# Recognition of PqqD by a nanobody

A protein surface that mixes nonpolar side chains with carboxylates poses a problem of selective dehydration. A partner gains by covering the hydrocarbon, but pays for every polar group that it strips of water and leaves unpaired. The site examined here, on coenzyme PQQ synthesis protein D (PqqD) from Albimonas, presented such a mixture across helices, strands and loops. All structures and changes in binding described below were computed, and none was measured.

Target sequence: MKSTDLLSRREGVLEARVSDDELVLLGPESEEYFGLDAIASDVWERLESPMTLGALIDALAADYDAPAERIEADLTPAIAALVEGGLLSRAAA

Starting nanobody (VHH) sequence: QVQLVESGGGLVQPGRSLRLSCAASGYGFLLRSIAWYRQAPGKQRELVASISLFGFADYADSVKGRFTISRDNGKNTVYLQMNSLKPEDTAVYYCNVEGTDYWGQGTQVTVSS

The predicted pose of the binder on its target:
């Protein structure tokens, strides 16, 4: 996955907030729910509009006051899981 | 569905170190905080350490400075490095996806001379 990849939510994903710290997602073709904690929910909320992976990393690094390299290492596998789970789409630039 | 498998427990002398691993399968591991708990015989399960998606860690006072939690999201694994072990650390150690009923089977840590 490259920093220039464009990330967007899949159409038809249903979401429900079940607590202050938990968002639950159901993809349009998925039979399983995905529970997201507060940090993972923040990532999902930022993707209300499409963003490149690089822009997302930079925004999170700024807001969490953390090195972009650490954000990238932690975030990239999580984004890949959301794409594999049918919740996000990824398009190469 | 998340499945968790703990490993790395054993019998060690006081003052020695162990490293526990929690290997996970499924998507839920990467989307939530992961915690280590421990339970000694006849006691309630207690939080030892937790780590968030971006690596922010919290520790029980009894282990601060001695234990370090870390995660490798690329390997779907969380680690607990336990240094300067004391007899009081003797327990079964469990990993848990916070806010869920997903628990591992546990790994025994025994600290005895």
């Amino acid at each position: 996955m490259k920093s220039t990849d464009l990330l967007s939510r899949r159409e038809g994903v249903l979401e429900a907030r079940v607590s202050d710290d938990e968002l639950v997602l159901l993809g349009p073709e998925s039979e399983e729910y995905f529970g997201l904690d507060a940090i993972a929910s923040d990532v999902w909320e930022r993707l209300e509009s499409p963003m490149t992976l690089g822009a997302l990393i930079d925004a999170l690094a700024a807001d969490y006051d953390a090195p972009a390299e650490r954000i990238e290492a932690d975030l990239t596998p999580a984004i890949a899981a959301l794409v594999e789970g049918g919740l996000l789409s990824r398009a190469a630039a | 569905q998340v499945q968790l498998v703990e490993s790395g427990g054993g019998l060690v002398q006081p003052g020695r170190s162990l490293r526990l691993s929690c290997a996970a399968s499924g998507y839920g591991f990467l989307l939530r905080s992961i915690a280590w708990y421990r339970q000694a015989p006849g006691k309630q399960r207690e939080l030892v350490a937790s780590i968030s998606l971006f690596g922010f860690a919290d520790y029980a006072d009894s282990v601060k400075g001695r234990f370090t939690i870390s995660r490798d999201n690329g390997k779907n694994t969380v680690y607990l490095q336990m240094n300067s072990l004391k007899p009081e650390d003797t327990a079964v150690y469990y990993c848990n996806v916070e806010g869920t009923d997903y628990w591992g089977q546990g790994t025994q840590v025994t600290v005895s001379s």

Residues are numbered sequentially along each chain, not by an antibody convention. In the starting model, the binder's CDR1 loop lay against the target's Phe34 to Asp37 segment and the helix bearing Ala78 and Leu82, while CDR2 gathered around the target's Ile39. Each variant carried one mutation in the binder and was compared with the template, the best design up to that point.

## Leu53 to Phe

Our model suggested that mutating Leu53 to Phe hindered recognition of the target. In CDR2, the leucine had rested against the target's helical residues Ile39, Ala40 and Ala78, whereas the variant could not be placed reliably. Phenylalanine is also nonpolar, so its broad, rigid ring may simply have been the wrong shape.

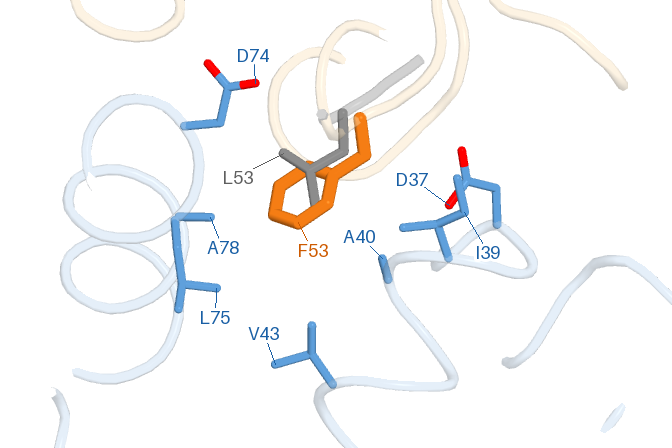
Leu53 to Phe near the target's Ile39, Ala40 and Ala78, with the old side chain in gray, the new one in orange and target residues in blue. Each close-up shows one of several predicted models, with close polar atoms joined by dashes; a bond that most other predictions lack is treated as absent in the text.

## Leu31 to Arg

Predicted affinity decreased when Leu31 was changed to Arg. This CDR1 leucine had touched the target's Phe34, Leu36 and Leu82, and its backbone had formed a hydrogen bond with that of the target's Asp37. The variant had no dependable binding geometry, plausibly because a guanidinium group is costly to dehydrate among nonpolar neighbors.

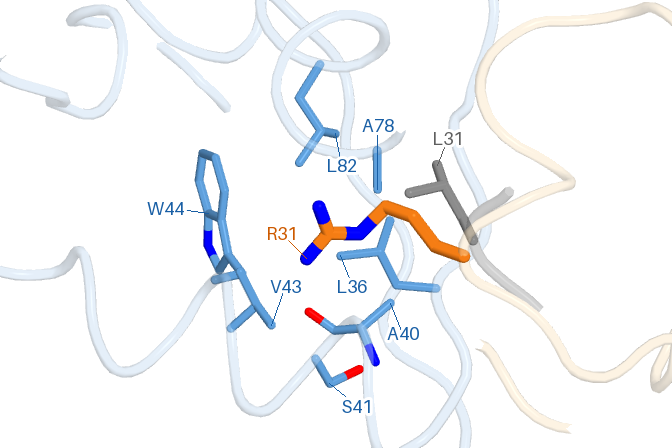
Leu31 to Arg, overlaid on the template's pose, with the target's Leu36, Ala40, Ala78 and Leu82.

## Leu31 to Lys

Replacing Leu31 with Lys was likely detrimental to binding, and the modelled orientation was again uncertain. Lysine is slimmer than arginine, but still brought a charge to the patch formed by the target's Phe34, Leu36 and Leu82. The two results together pointed to charge as the difficulty.

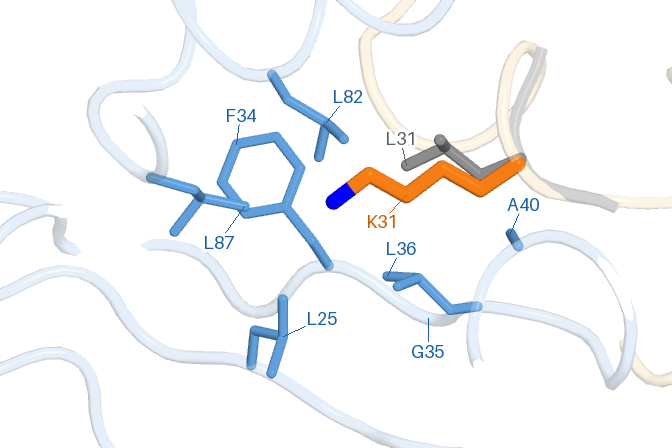
Leu31 to Lys, overlaid on the template's pose, with the target's Phe34, Leu36 and Leu82.

## Phe56 to Ala

The model indicated that mutating Phe56 to Ala weakened the interface. The CDR2 ring had leaned on the target's Ile39 and Tyr64, and without it no convincing complex emerged. A methyl group probably could not cover the same nonpolar surface.

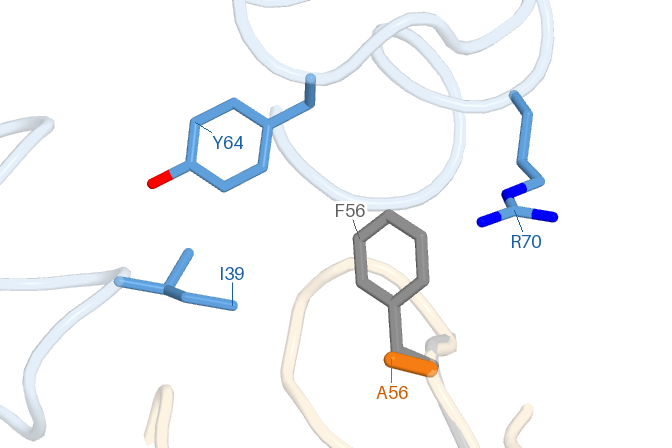
Phe56 to Ala, overlaid on the template's pose, with the target's Ile39, Tyr64 and Arg70.

## Arg32 to Thr

Changing Arg32 to Thr appeared in the model to impair recognition, leaving the binder's placement in doubt. From CDR1, the arginine had lain against the target's Gly35 and Glu22, both in strands, and formed a salt bridge with the glutamate. Short, neutral threonine presumably offered neither the reach nor the complementary charge.

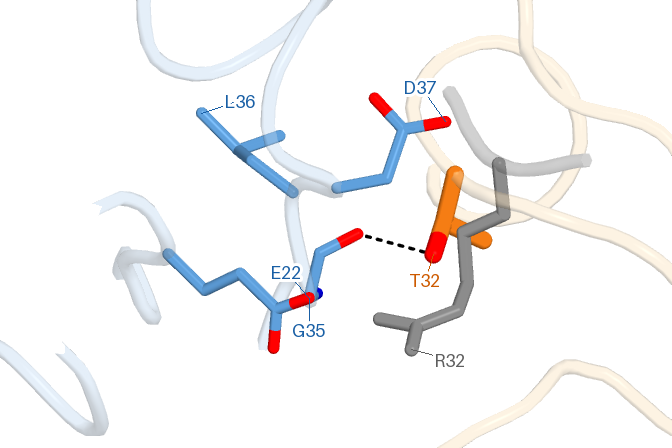
Arg32 to Thr beside the target's Glu22, Gly35 and Asp37.

## Leu53 to Tyr

Computed affinity fell relative to the template when Leu53 became Tyr. No trustworthy arrangement replaced the leucine's contacts with the target's Ile39, Ala40 and Ala78. The agreement with phenylalanine suggested that an aromatic ring fitted poorly here, with or without a hydroxyl.

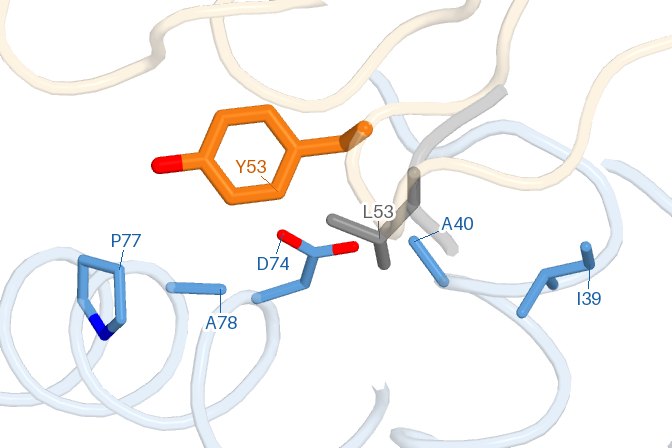
Leu53 to Tyr near the target's Ile39, Ala40, Asp74 and Ala78.

## Phe56 to Asp

Mutating Phe56 to Asp was expected to be unfavorable for binding, and the geometry of the complex remained unresolved. The change removed the ring that had covered the target's Ile39 and Tyr64. It also introduced a strongly hydrated carboxylate, probably a poor partner for either residue.

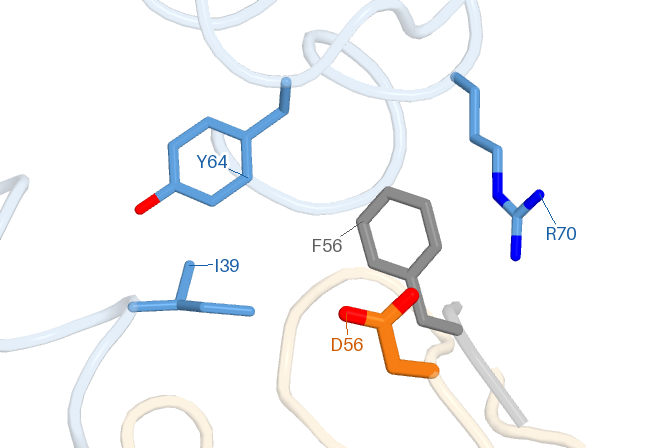
Phe56 to Asp with the target's Ile39, Tyr64 and Arg70.

## Leu53 to Lys

According to the model, changing Leu53 to Lys weakened the interface, and no reliable orientation was found. Lysine is flexible, but ends in an ammonium group. That charge may have been hard to accommodate where leucine had met the hydrocarbon of the target's Ile39, Ala40 and Ala78.

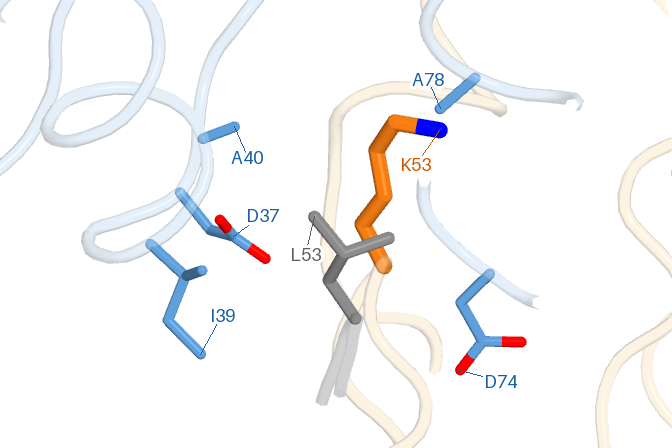
Lys in place of Leu53, near the target's Asp37, Ile39, Ala40, Asp74 and Ala78.

## Phe56 to Asn

Our model suggested that mutating Phe56 to Asn hampered recognition, with the binder's position again poorly defined. A neutral amide thus served no better as a route to improvement than aspartate or alanine. The simplest inference from all three was that the target's Ile39 and Tyr64 needed a large nonpolar partner. The starting design remained the template.

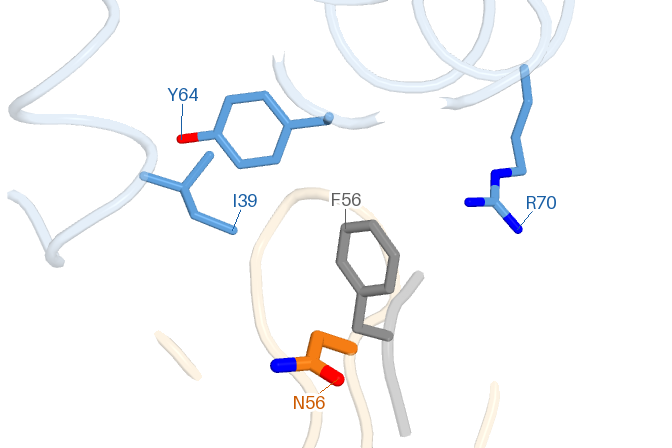
Phe56 to Asn with the target's Ile39, Tyr64 and Arg70.

## Leu31 to Phe

Predicted affinity increased when Leu31 was replaced by Phe. The ring kept the leucine's contacts with the target's Phe34, Leu36 and Leu82 and extended to Ala78, while the backbone hydrogen bond with Asp37 persisted. Fuller occupation of this nonpolar patch may have outweighed the loss of a side-chain hydrogen bond from the binder's Ser33 to the target's Asp37. This variant became the template.

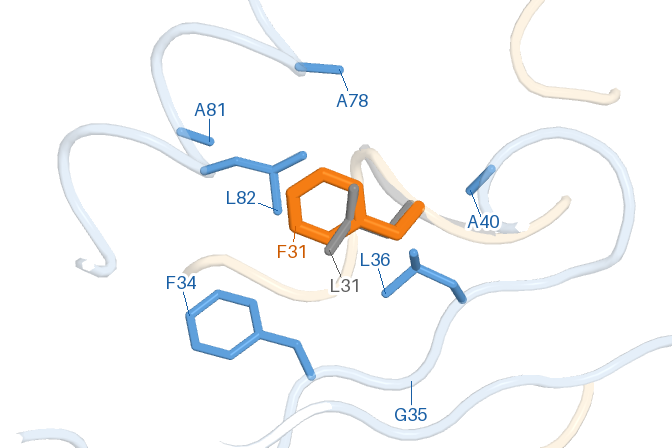
Leu31 to Phe among the target's Phe34, Leu36, Ala78 and Leu82.

## Leu53 to Met

Mutating Leu53 to Met was likely beneficial for binding. In the new template, the leucine had rested only on the target's Ile39, whereas methionine reached Ala40 as well. Its unbranched, uncharged chain could presumably adapt to a space that had suited neither rings nor lysine, although those had been tested in the starting design. Met53 was carried forward alongside Phe31.

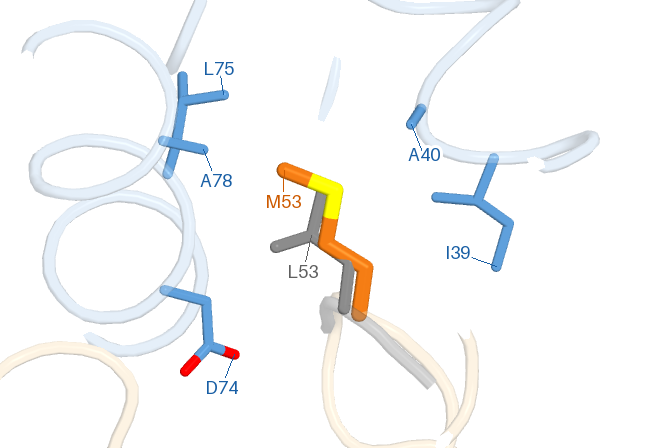
Leu53 to Met beside the target's Ile39, Ala40 and Ala78.

## Ser52 to Arg

The model indicated that changing Ser52 to Arg strengthened the interface. The CDR2 serine had only grazed the target's Ile39, while arginine lay firmly against it. No salt bridge appeared, so the length of the side chain may have mattered more than its charge.

The rest of the loop also adjusted. The binder's Phe54 gained a hydrogen bond from its backbone to the target's Asp74, and Phe56 gained contacts with the target's Ile39 and Asp65. In exchange, Met53 lost touch with the target's Ala40, and Phe54 with its Leu75. The benefit may therefore have been spread across CDR2, and Arg52 joined the template.

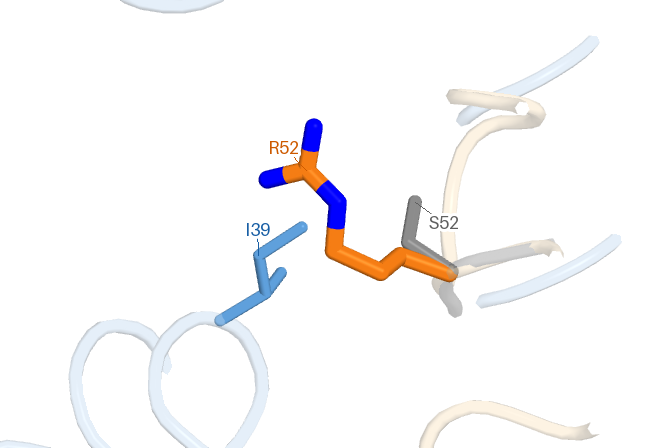
Ser52 to Arg beside the target's Ile39.

## Arg52 to His

Replacing Arg52 with His was predicted to hinder recognition. Like serine, histidine made only glancing contact with the target's Ile39. The binder's Phe54 recovered the target's Leu75, but Phe56 lost its Asp65. This partial reversal supported the inference that position 52 needed reach, and arginine was retained.

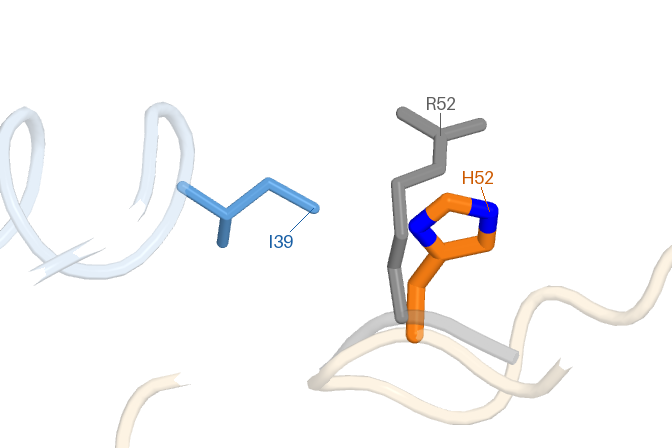
Arg52 to His beside the target's Ile39.

## Tyr27 to Phe

Computed affinity was essentially maintained when Tyr27 became Phe. The CDR1 ring still lay against the target's Phe34 and Ala81, but the hydrogen bond to Glu84 disappeared with the hydroxyl. That bond apparently contributed little, perhaps because water competed for both partners. The template kept tyrosine.

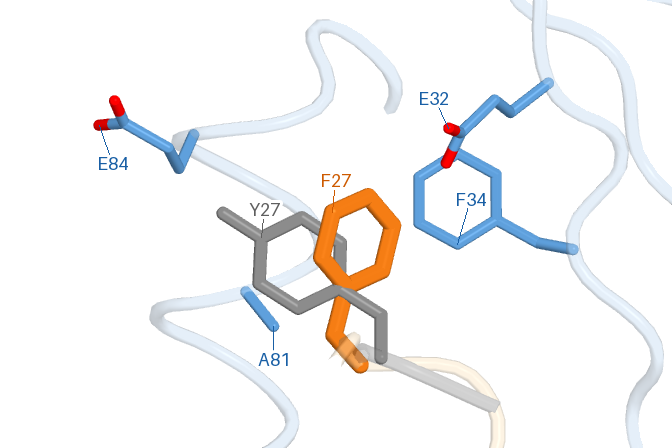
Tyr27 to Phe near the target's Phe34, Ala81 and Glu84.

## Gly99 to Asn

Mutating Gly99 to Asn was likely neutral for binding. Neither residue made a persistent contact with the target from this CDR3 position, so the added amide had no evident partner. The mutation was not adopted.

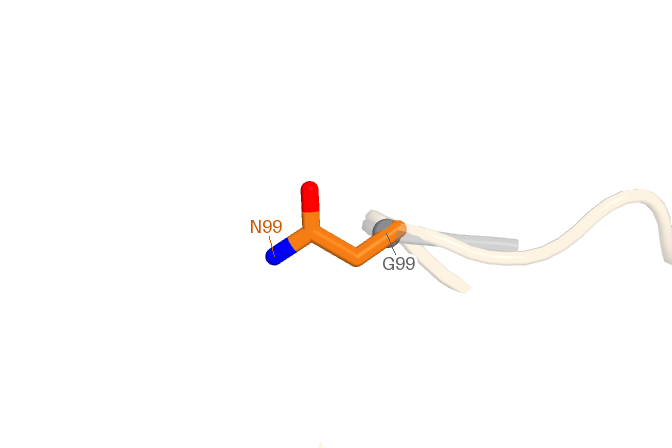
Gly99 to Asn, with no target residue close enough to be drawn.

## Phe54 to Tyr

In the model, changing Phe54 to Tyr weakened the interface severely. This CDR2 ring had nestled among the target's Ile39, Leu60, Tyr64, Ile71 and Asp74, with its backbone hydrogen-bonded to the aspartate. The variant yielded no credible complex. A hydroxyl at the tip of the ring probably found neither room nor a hydrogen-bonding partner in this largely nonpolar pocket, in contrast to position 27, where either ring was tolerated.

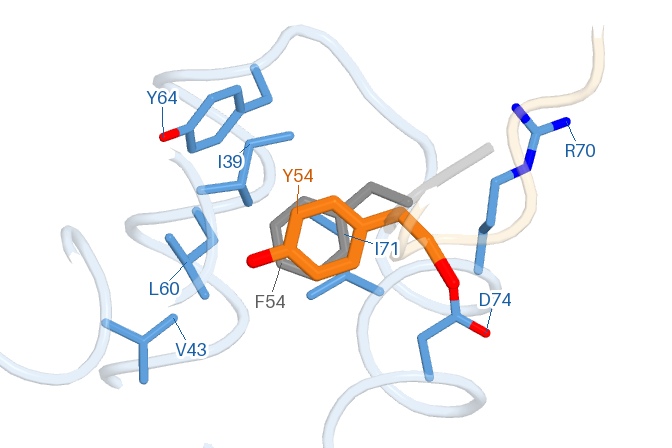
Phe54 to Tyr among the target's Ile39, Leu60, Tyr64, Ile71 and Asp74.

## Phe31 to Leu

Our model suggested that returning Phe31 to Leu had little effect on recognition. Leucine kept the contacts with the target's Phe34, Ala40 and Leu82 and the backbone bond to Asp37, but gave up Leu36, Ala78 and Ala81. Elsewhere, the binder's Tyr27 reached the target's Gly85, and Met53 reached its Ala40 and Asp74, while the framework residue Asn73 lost a hydrogen bond to the backbone of that aspartate.

These shifts may have offset one another. The earlier advantage of phenylalanine thus seemed to depend on context, and was no longer evident with Arg52 and Met53 present. Phe31 stayed in the template.

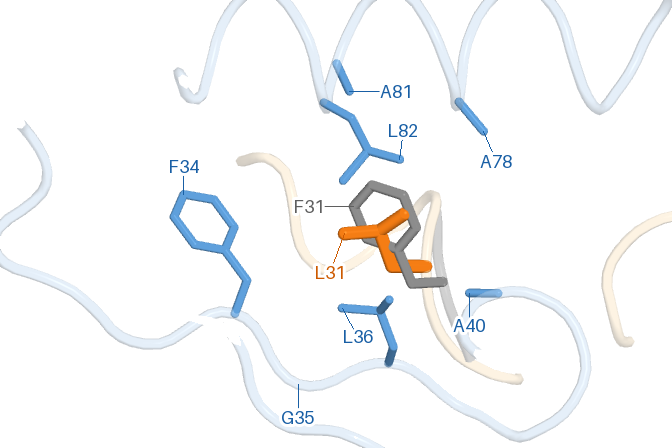
Phe31 to Leu among the target's Phe34, Leu36, Ala40, Ala78, Ala81 and Leu82.

## Ser33 to Tyr

Predicted affinity declined when Ser33 was mutated to Tyr. The backbone of this CDR1 serine had formed a hydrogen bond with the target's Asp37, whereas tyrosine merely lay against that residue. The bulky ring may have disturbed the close approach needed for the bond. Serine was kept.

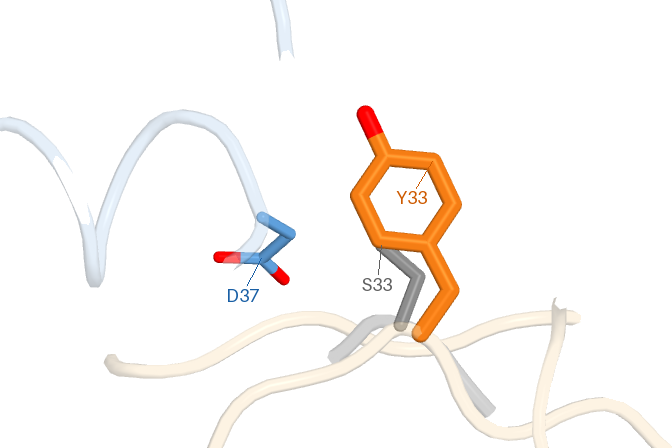
Ser33 to Tyr beside the target's Asp37.

## Phe54 to Asn

Replacing Phe54 with Asn was likely to be strongly detrimental to binding, and the binder could not be positioned with any assurance. A small amide would leave much of the pocket lined by the target's Ile39, Leu60, Tyr64 and Ile71 unfilled. Together with the tyrosine result, this suggested a demand for both a close fit and a nonpolar side chain.

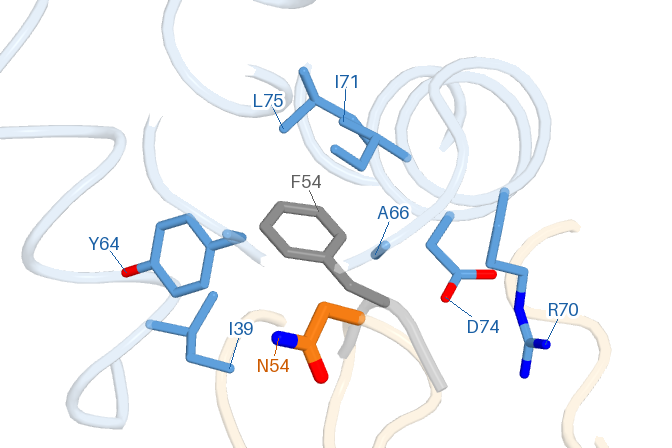
Phe54 to Asn, overlaid on the template's pose, with the target's Ile39, Tyr64, Ile71 and Asp74.

## The resulting design and the demands of the site

The best design combined Leu31 to Phe, Leu53 to Met and Ser52 to Arg. It was predicted to bind far better than the starting nanobody, although its modelled interface carried only moderate confidence.

Final sequence: QVQLVESGGGLVQPGRSLRLSCAASGYGFLFRSIAWYRQAPGKQRELVASIRMFGFADYADSVKGRFTISRDNGKNTVYLQMNSLKPEDTAVYYCNVEGTDYWGQGTQVTVSS

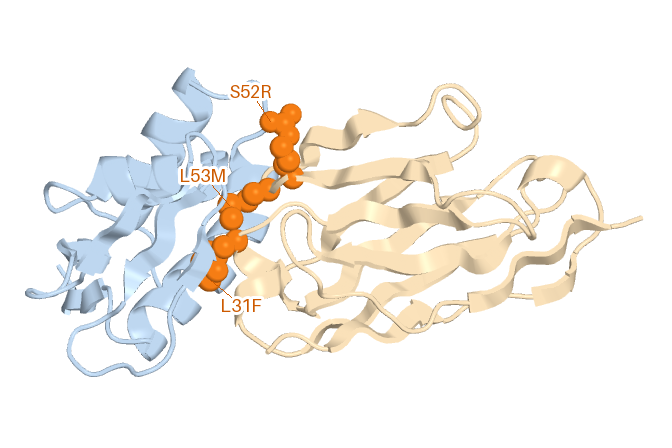
The final complex, with the target in pale blue, the binder in pale orange and the side chains that differ from the start as orange spheres.

The predictions favored two nonpolar anchors on the binder. Phe54, the most sensitive position tested, filled the pocket between the target's Ile39, Leu60, Tyr64 and Ile71. Position 31 covered the patch around the target's Phe34 and Leu82, and accepted Phe or Leu. Around the target's Ile39, the preferred arrangement was a large ring at binder position 56, flexible and nonpolar Met at 53, and the long chain of Arg at 52.

Among polar contacts, the predictions favored keeping the binder's Arg32 paired with the target's Glu22, and preserving the backbone bonds from positions 31 and 33 to the target's Asp37. The hydroxyl of Tyr27 appeared dispensable, and position 99 lay outside the interface. The changes to avoid were positive charge at 31 or 53, aromatic rings at 33 or 53, shorter side chains at 32 or 52, small or polar residues at 56, and above all polar groups at 54.